The target is bolA-like protein 3 isoform X1 from Haliotis.

Target sequence: MIRSFLTKRPVIWRFAVSSHPRCCLNTEAPPELTRGEKNLIDALRVKFPGSTSVQVADISGGCGAMYQISIEASEFTGKSTLQQQRMVYKALSEEIKEMHGLQIKTKPSNSS

Starting minibinder sequence: QRYIVYEIPKGPGSSRRENIRLFREALDYARSRGDLRMQRVVRRMLRRYREEPEENTFYIIFPQ

The predicted pose of the binder on its target:
Amino acid sequence: MIRSFLTKRPVIWRFAVSSHPRCCLNTEAPPELTRGEKNLIDALRVKFPGSTSVQVADISGGCGAMYQISIEASEFTGKSTLQQQRMVYKALSEEIKEMHGLQIKTKPSNSS
Amino acid sequence: QRYIVYEIPKGPGSSRRENIRLFREALDYARSRGDLRMQRVVRRMLRRYREEPEENTFYIIFPQ
Repeated sequence: MIRSFLTKRPVIWRFAVSSHPRCCLNTEAPPELTRGEKNLIDALRVKFPGSTSVQVADISGGCGAMYQISIEASEFTGKSTLQQQRMVYKALSEEIKEMHGLQIKTKPSNSS
Repeated sequence: QRYIVYEIPKGPGSSRRENIRLFREALDYARSRGDLRMQRVVRRMLRRYREEPEENTFYIIFPQ
């Protein structure tokens, strides 16, 4: 329906944001995790109490548009890889509204 | 109200050719909407999909 407006958009704001020290306001040294990364880790820990490892990284240059998630959890034992991965992104149903992409890696923590 | 999600699994039972087609569909969708931010995300995810050797990786794109 709206196909003819592709050139009406203003300049890309994301490049300007990437040059701004947006994540280092509270300390002399920048924190290792952004607020978006911390929020996702907290949400995953709540939804997967059997998790043994949760790692989240903003892979969009700090803009919160794209994240990589690596999670090891006992809840994944006995489930297919696709089931595991769907469990993760469905657990983040509120958080995904603010991003455009996820890369998810899962691993059962059954090796203990 | 209605949202589209592109699920692109990498692992057993998946097709590399089909997955690349899904990335292209997501990119075409972003282009039709003039969404440059989404276009950048899709291109970056496709690059990671092609370059990462790991299986059991799930790539998800949320157009809106």

All structures and binding outcomes here are computational predictions, and none has been measured.

## Variant 1

The predicted effect of Asp35→Leu with Arg48→Val on binding is negative. Binder loop position 35 makes no stable target contact with either side chain. Arg48, on binder helix 2, lies against target Ile59 and hydrogen-bonds to target Gln103, whereas valine only grazes Gln103, probably for lack of reach. Binder Glu52 also loses its bond to Gln103. The starting design remains the running best.

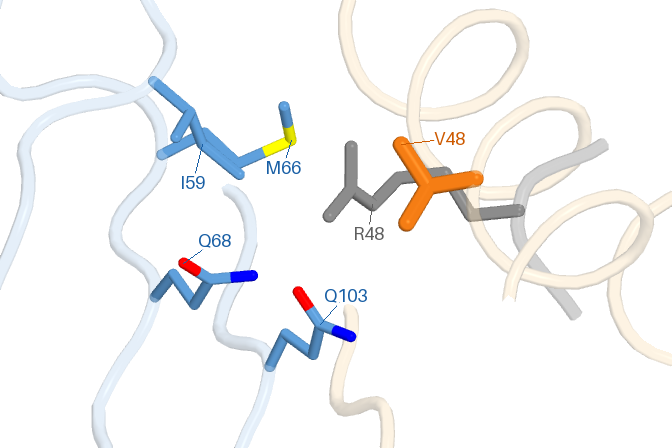
Arg48→Val near target Ile59 and Gln103, with the old side chain gray, the new one orange and target residues blue. Throughout, dashed lines are the polar contacts of just the one model drawn; only those that persist from model to model count as bonds in the text.

## Variant 2

The Arg37→Met, Arg40→Leu variant is predicted to engage the target about as strongly as the running best. On helix 2, methionine preserves the contact with target His100, and position 40 stays off the interface, suggesting that neither charge is essential. Binder Phe62 loses a backbone hydrogen bond to His100. Neither mutation is kept.

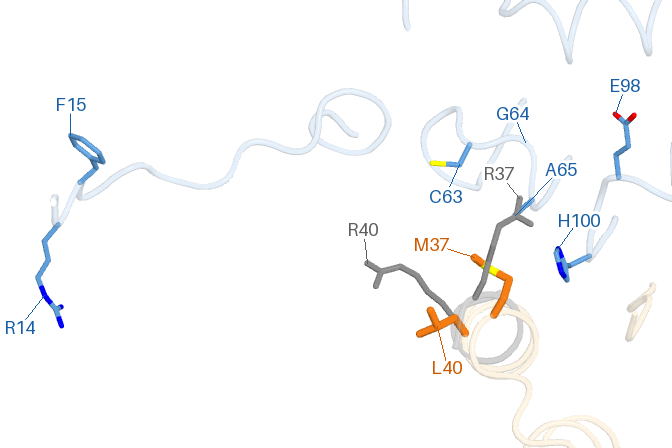
Arg37→Met and Arg40→Leu, shown with target Cys63, Ala65 and His100.

## Variant 3

The computed binding change for Arg40→Val with Ile60→Asn is a large decrease, and both are dropped. Ile60, on binder strand 2, rests against target Tyr89 and Ile104 and pairs with the backbone of target Leu102. Polar asparagine plausibly suits this hydrophobic patch poorly, but the variant cannot be placed reliably on the target.

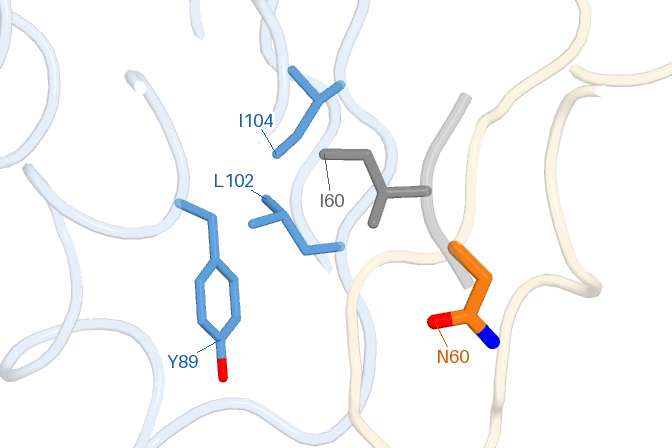
Ile60→Asn beside target Tyr89, Leu102 and Ile104.

## Variant 4

Incorporating Glu52→Arg and Ile60→Phe is expected to reduce affinity sharply, so the running best stands. The first reverses the charge of a loop residue bonded to target Gln103, and the second adds bulk beside target Tyr89 and Ile104. Either could disrupt the fit, but no dependable complex emerges to show how.

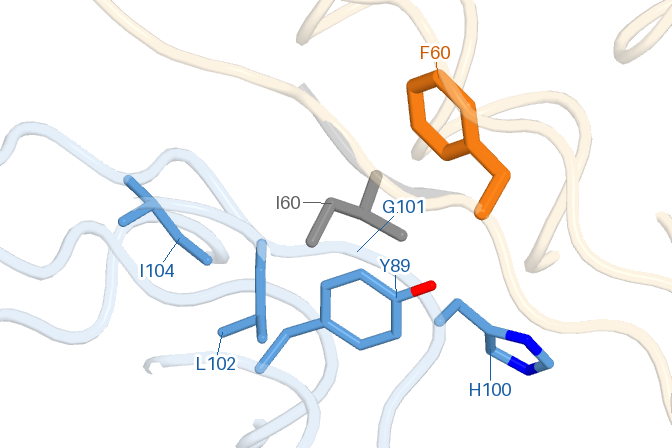
Ile60→Phe, overlaid on the earlier design's pose, with target Tyr89, Leu102 and Ile104.

## Variant 5

Given Ile60→Arg and Phe62→Val, the binder is predicted to bind far worse. Both strand positions keep their backbone hydrogen bonds, but Arg60 trades target Tyr89 and Ile104 for Ile96, and Val62 gives up the ring's contacts with target Ile96 and Met99 through Leu102. The binder shifts, and its Glu7 loses a salt bridge to target Arg86. Backbone pairing alone appears insufficient, and the pair is discarded.

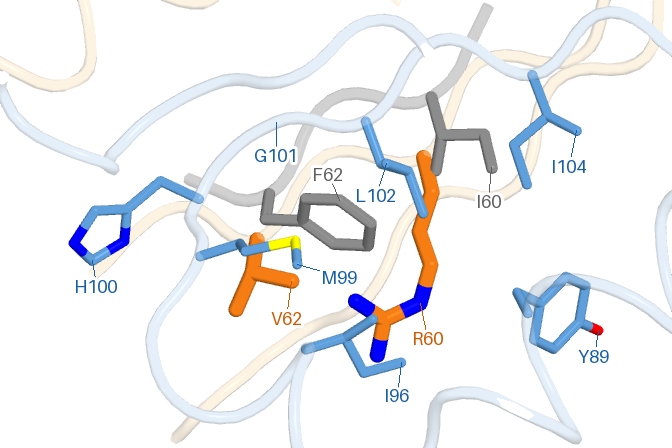
Ile60→Arg and Phe62→Val among target Tyr89, Ile96, His100 and Ile104.

## Variant 6

Arg37→Met with Phe58→Tyr is modelled as affinity-reducing and is not retained. Met37 only brushes target Ala65 and His100. On strand 2, Tyr58 keeps target Gln85 and Ile104 but loses Leu82 and Tyr89, while binder Asn56 loses its backbone bond to Gln85. The added hydroxyl may fit poorly, since Met37 is tolerated in variant 2, though neither mutation is tested alone.

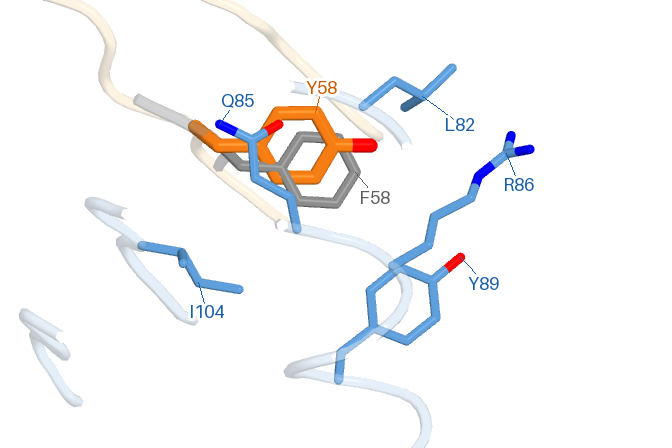
Phe58→Tyr beside target Leu82, Gln85, Tyr89 and Ile104.

## Variant 7

The predicted effect of Glu7→Asn with Arg48→Gln is strongly negative, and neither is adopted. On strand 1, Asn7 lacks glutamate's salt bridge to target Arg86 and hydrogen bond to target Tyr89. Gln48 makes only glancing contacts, and both binder positions 48 and 52 lose their bonds to target Gln103. The shorter, neutral amides seem unable to replace these interactions.

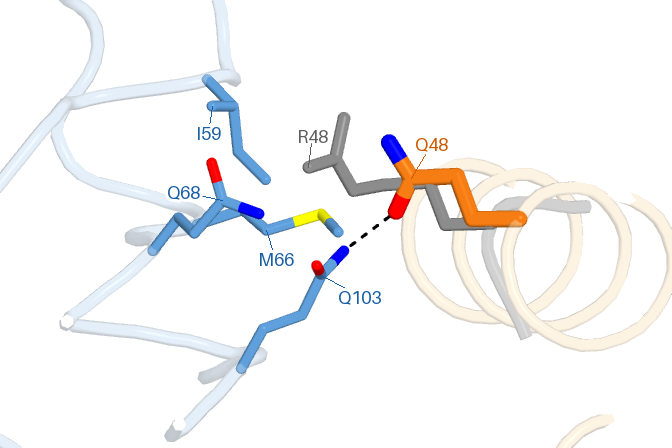
Arg48→Gln with target Ile59, Met66 and Gln103.

## Variant 8

The Arg48→Ile, Phe58→Asp variant is predicted to engage the target much less strongly than the running best and is set aside. Its placement is too uncertain to assign contacts. Isoleucine cannot supply arginine's hydrogen bond to target Gln103, and aspartate would probably be costly to bury beside target Leu82, Tyr89 and Ile104.

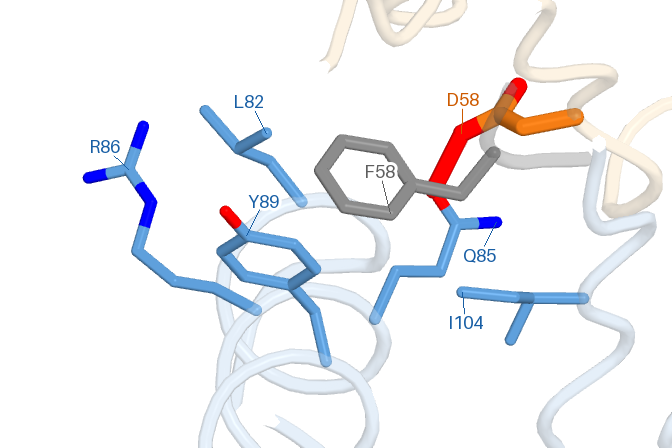
Phe58→Asp with target Leu82, Tyr89 and Ile104.

## Variant 9

The computed binding change for Arg44→Gln with Phe62→Leu is a decrease. On helix 2, Gln44 still touches target Met66 but loses arginine's bond to the target Ile59 backbone. Leu62 retains target Ile96, Met99 and His100 but not Gly101 or Leu102. These losses apparently outweigh a new bond from binder Tyr59 to target Gln103, and the running best is unchanged.

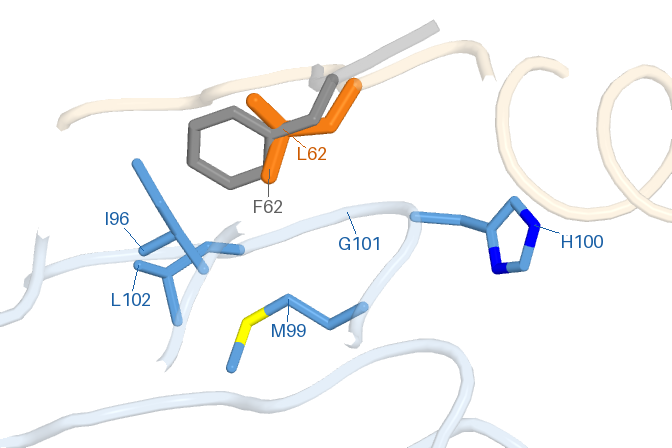
Phe62→Leu beside target Ile96 and Met99 through Leu102.

## Variant 10

Incorporating Gly34→Ile and Met45→Glu is expected to reduce affinity greatly, and both are dropped. Binder Met45 sits on helix 2 against target Met66, Gly101 and Leu102, a nonpolar surface likely to disfavor charge. Gly34 has no lasting target contact, although replacing it could strain its loop. No trustworthy bound structure separates these explanations.

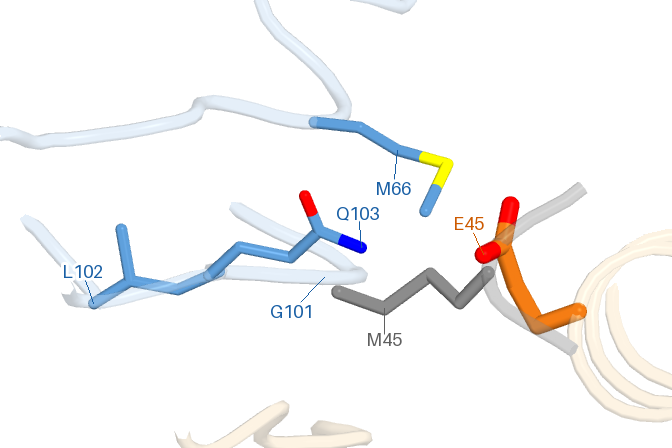
Met45→Glu with target Met66, Gly101 and Leu102.

## Variant 11

Given Pro9→Ser and Thr57→Val, the binder is predicted to bind better, and this variant becomes the running best. On strand 1, Ser9 gains a faint contact with target Gln85. On strand 2, Val57 meets target Gln103 and Lys105, as threonine does. The contacts hardly explain the gain, although both replacements may favor strand geometry.

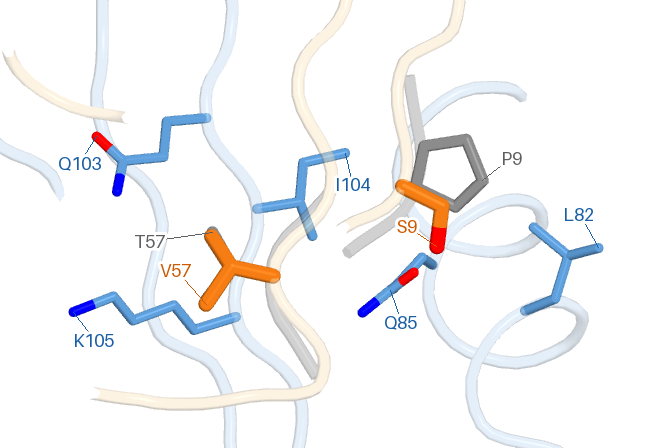
Pro9→Ser and Thr57→Val near target Gln85, Gln103 and Lys105.

## Variant 12

Asn56→Gln with Phe58→Leu is modelled as affinity-enhancing, and both strand 2 mutations carry forward. Gln56 adds a hydrogen bond to target Thr81, plausibly through its longer reach. Leu58 keeps the backbone pairing with target Ile104, while its side chain meets target Gln85 and Tyr89 instead of Gln85 and Ile104. Binder Val41 gains contact with target Ala65, though binder Glu52 loses its links to target Gln103 and Lys105.

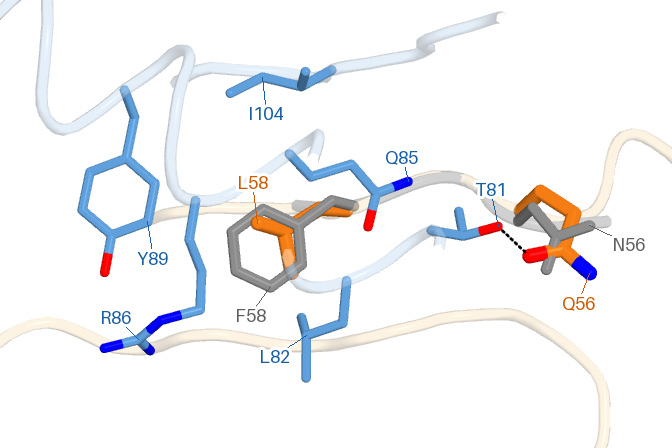
Asn56→Gln and Phe58→Leu with target Thr81, Gln85, Tyr89 and Ile104.

## Variant 13

The predicted effect of Met45→His with Arg48→Leu is negative, so neither is kept. His45 retains methionine's neighbors, but Leu48 loses target Gln103 and scarcely reaches target Ile59. The binder moves, gaining loop contacts with target Lys105 and Thr81 that apparently fail to offset the losses, which include hydrogen bonds to target Tyr89 and Gln85.

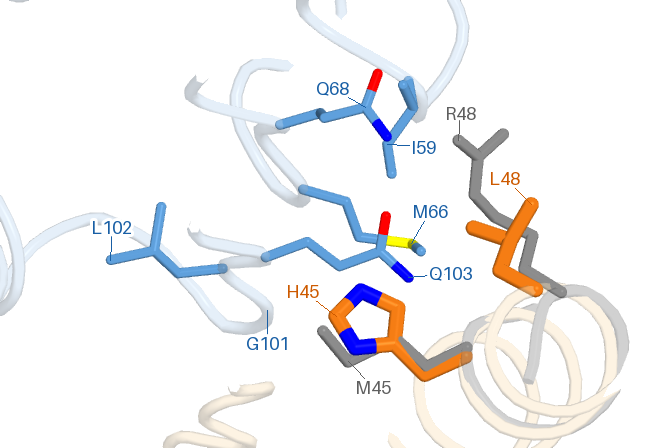
Met45→His and Arg48→Leu near target Ile59, Met66 and Gln103.

## Variant 14

The Glu54→Asp, Val57→Leu variant is predicted to engage the target less strongly than the running best and is discarded. Leu57 preserves valine's contact with target Lys105, but loop residue 54 loses its salt bridge to that lysine. Aspartate has the same charge as glutamate and may simply be too short.

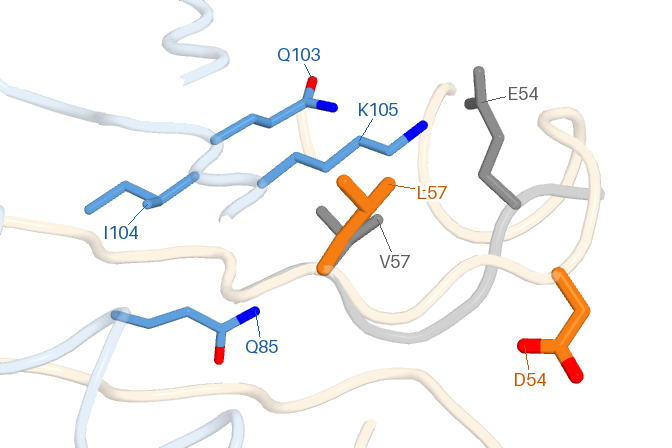
Glu54→Asp and Val57→Leu beside target Gln103 and Lys105.

## Variant 15

The computed binding change for Met38→His with Arg48→Met is a decrease, leaving the running best in place. On helix 2, His38 adds a hydrogen bond to target His100, while binder Phe62 loses one. Met48 still lies against target Ile59 but no longer engages target Gln103, suggesting that length without arginine's polar tip is insufficient.

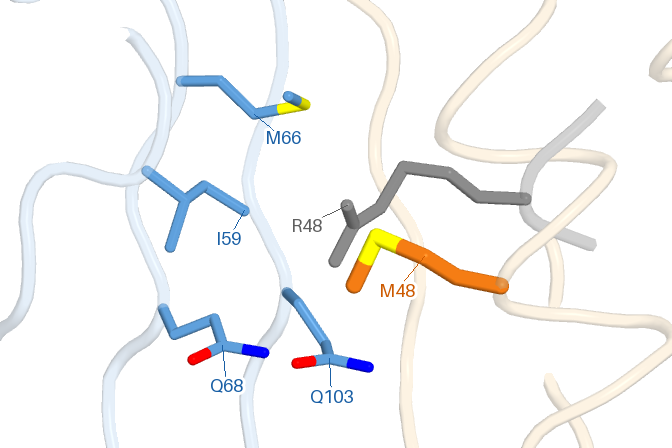
Arg48→Met with target Ile59, Gln68 and Gln103.

## Variant 16

Incorporating Met38→Gln and Glu54→Trp is expected to reduce affinity steeply, and neither carries forward. Gln38 stays against target His100 and adds a bond to its backbone. Trp54 touches target Lys105 but cannot form glutamate's salt bridge. That loss may contribute, as may a shift of the binder that breaks hydrogen bonds to target Tyr89 and Gln85.

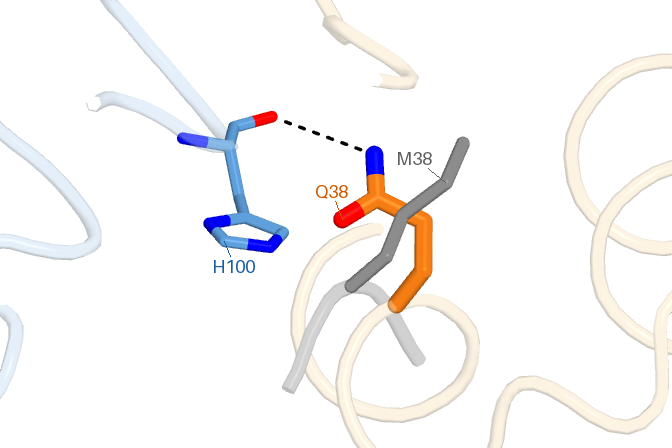
Met38→Gln beside target His100.

## Variant 17

Given Arg44→Met and Tyr59→His, the binder is predicted to bind far worse, and both are dropped. Met44 keeps target Met66 but loses the bond to the target Ile59 backbone, while His59, on strand 2, still meets target Gln103. The binder is displaced, and its Glu54 loses the salt bridge to target Lys105. As in variant 9, Arg44 may be a useful anchor.

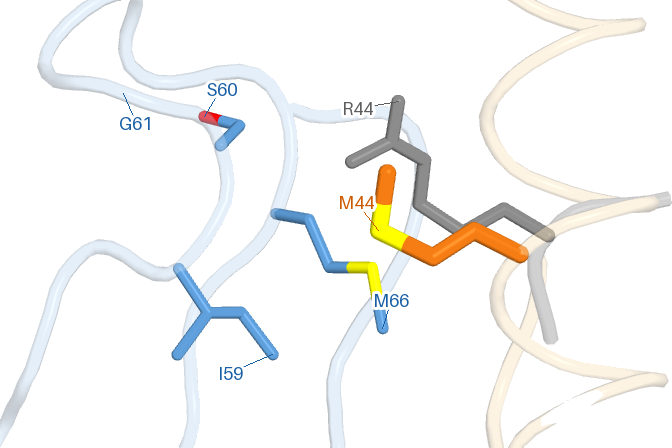
Arg44→Met near target Ile59, Ser60, Gly61 and Met66.

## Variant 18

Val41→Leu with Val57→Asp is modelled as strongly affinity-reducing and is not retained. In the running best, Val41 on helix 2 touches target Ala65, Met66 and His100, and Val57 touches target Lys105. The variant yields no reliable complex. Aspartate's low strand propensity could weaken the binder's pairing strand, but the cause is unresolved.

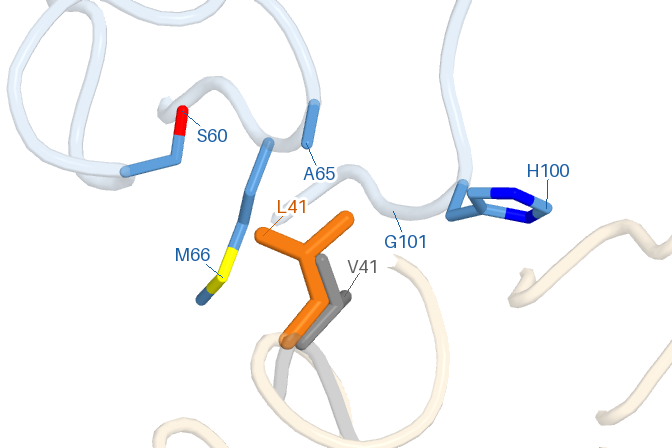
Val41→Leu, overlaid on the earlier design's pose, with target Ala65, Met66 and His100.

## Variant 19

The predicted effect of Val41→Phe with Leu58→Phe is positive, and both are kept. Phe41 presents a larger surface to target Ala65, Met66 and His100, while the restored Phe58 now lies against target Gln103. The binder shifts, and strand 2 changes register by one residue: its Val57, Tyr59 and Ile61 now pair with the backbones of target Ile104, Leu102 and His100. Binder Tyr3 gains target Lys97 and binder Glu52 regains Gln103, although binder Glu7 loses target Tyr89. The improvement may reflect this whole rearrangement and cannot be assigned to either mutation.

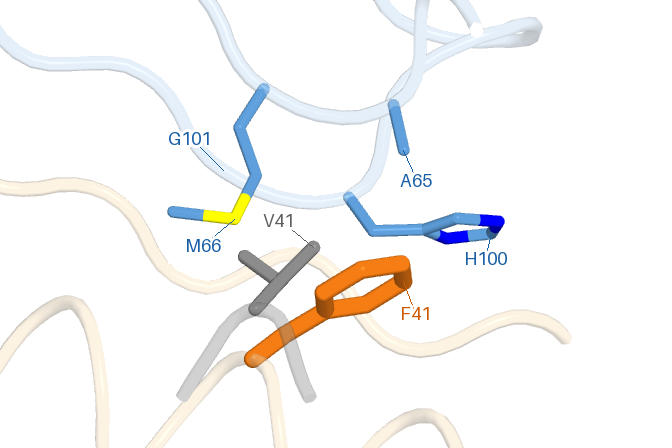
Val41→Phe among target Ala65, Met66, His100 and Gly101.

## Overall best design

Variant 19 is the overall best and is predicted to bind far better than the starting design, with a confidently modelled interface. It carries Pro9→Ser, Val41→Phe, Asn56→Gln and Thr57→Val.

Final sequence: QRYIVYEISKGPGSSRRENIRLFREALDYARSRGDLRMQRFVRRMLRRYREEPEEQVFYIIFPQ

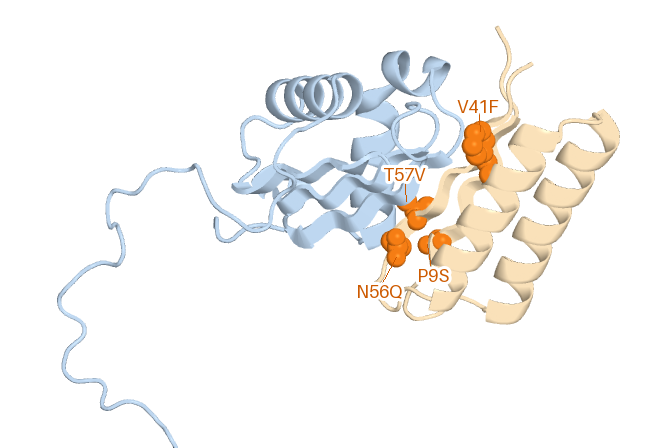
The final complex, with the target pale blue, the binder pale orange and side chains that differ from the start as orange spheres.

## What the predictions favor

The predictions favor a binder strand paired with the target backbone from His100 to Ile104, with hydrophobic or aromatic side chains covering target Tyr89, Ile96 and Ile104. Binder Val57, Tyr59 and Ile61 fill this role in the final design, as positions 58, 60 and 62 do at the start. Alongside the strand, nonpolar binder Met38, Phe41 and Met45 cover the patch around target Met66 and His100.

Long, charged side chains are favored around this core: binder Arg44 for the target Ile59 backbone, Arg48 for target Gln68 and Gln103, Glu7 for target Arg86, and Glu54 for target Lys105. Because the mutations come in pairs, individual preferences remain inferences. The predictions nevertheless argue against shortening or neutralizing these anchors, shrinking the side chain that covers target Ile96 and His100, or putting charge into the hydrophobic contact positions of the helix or strand.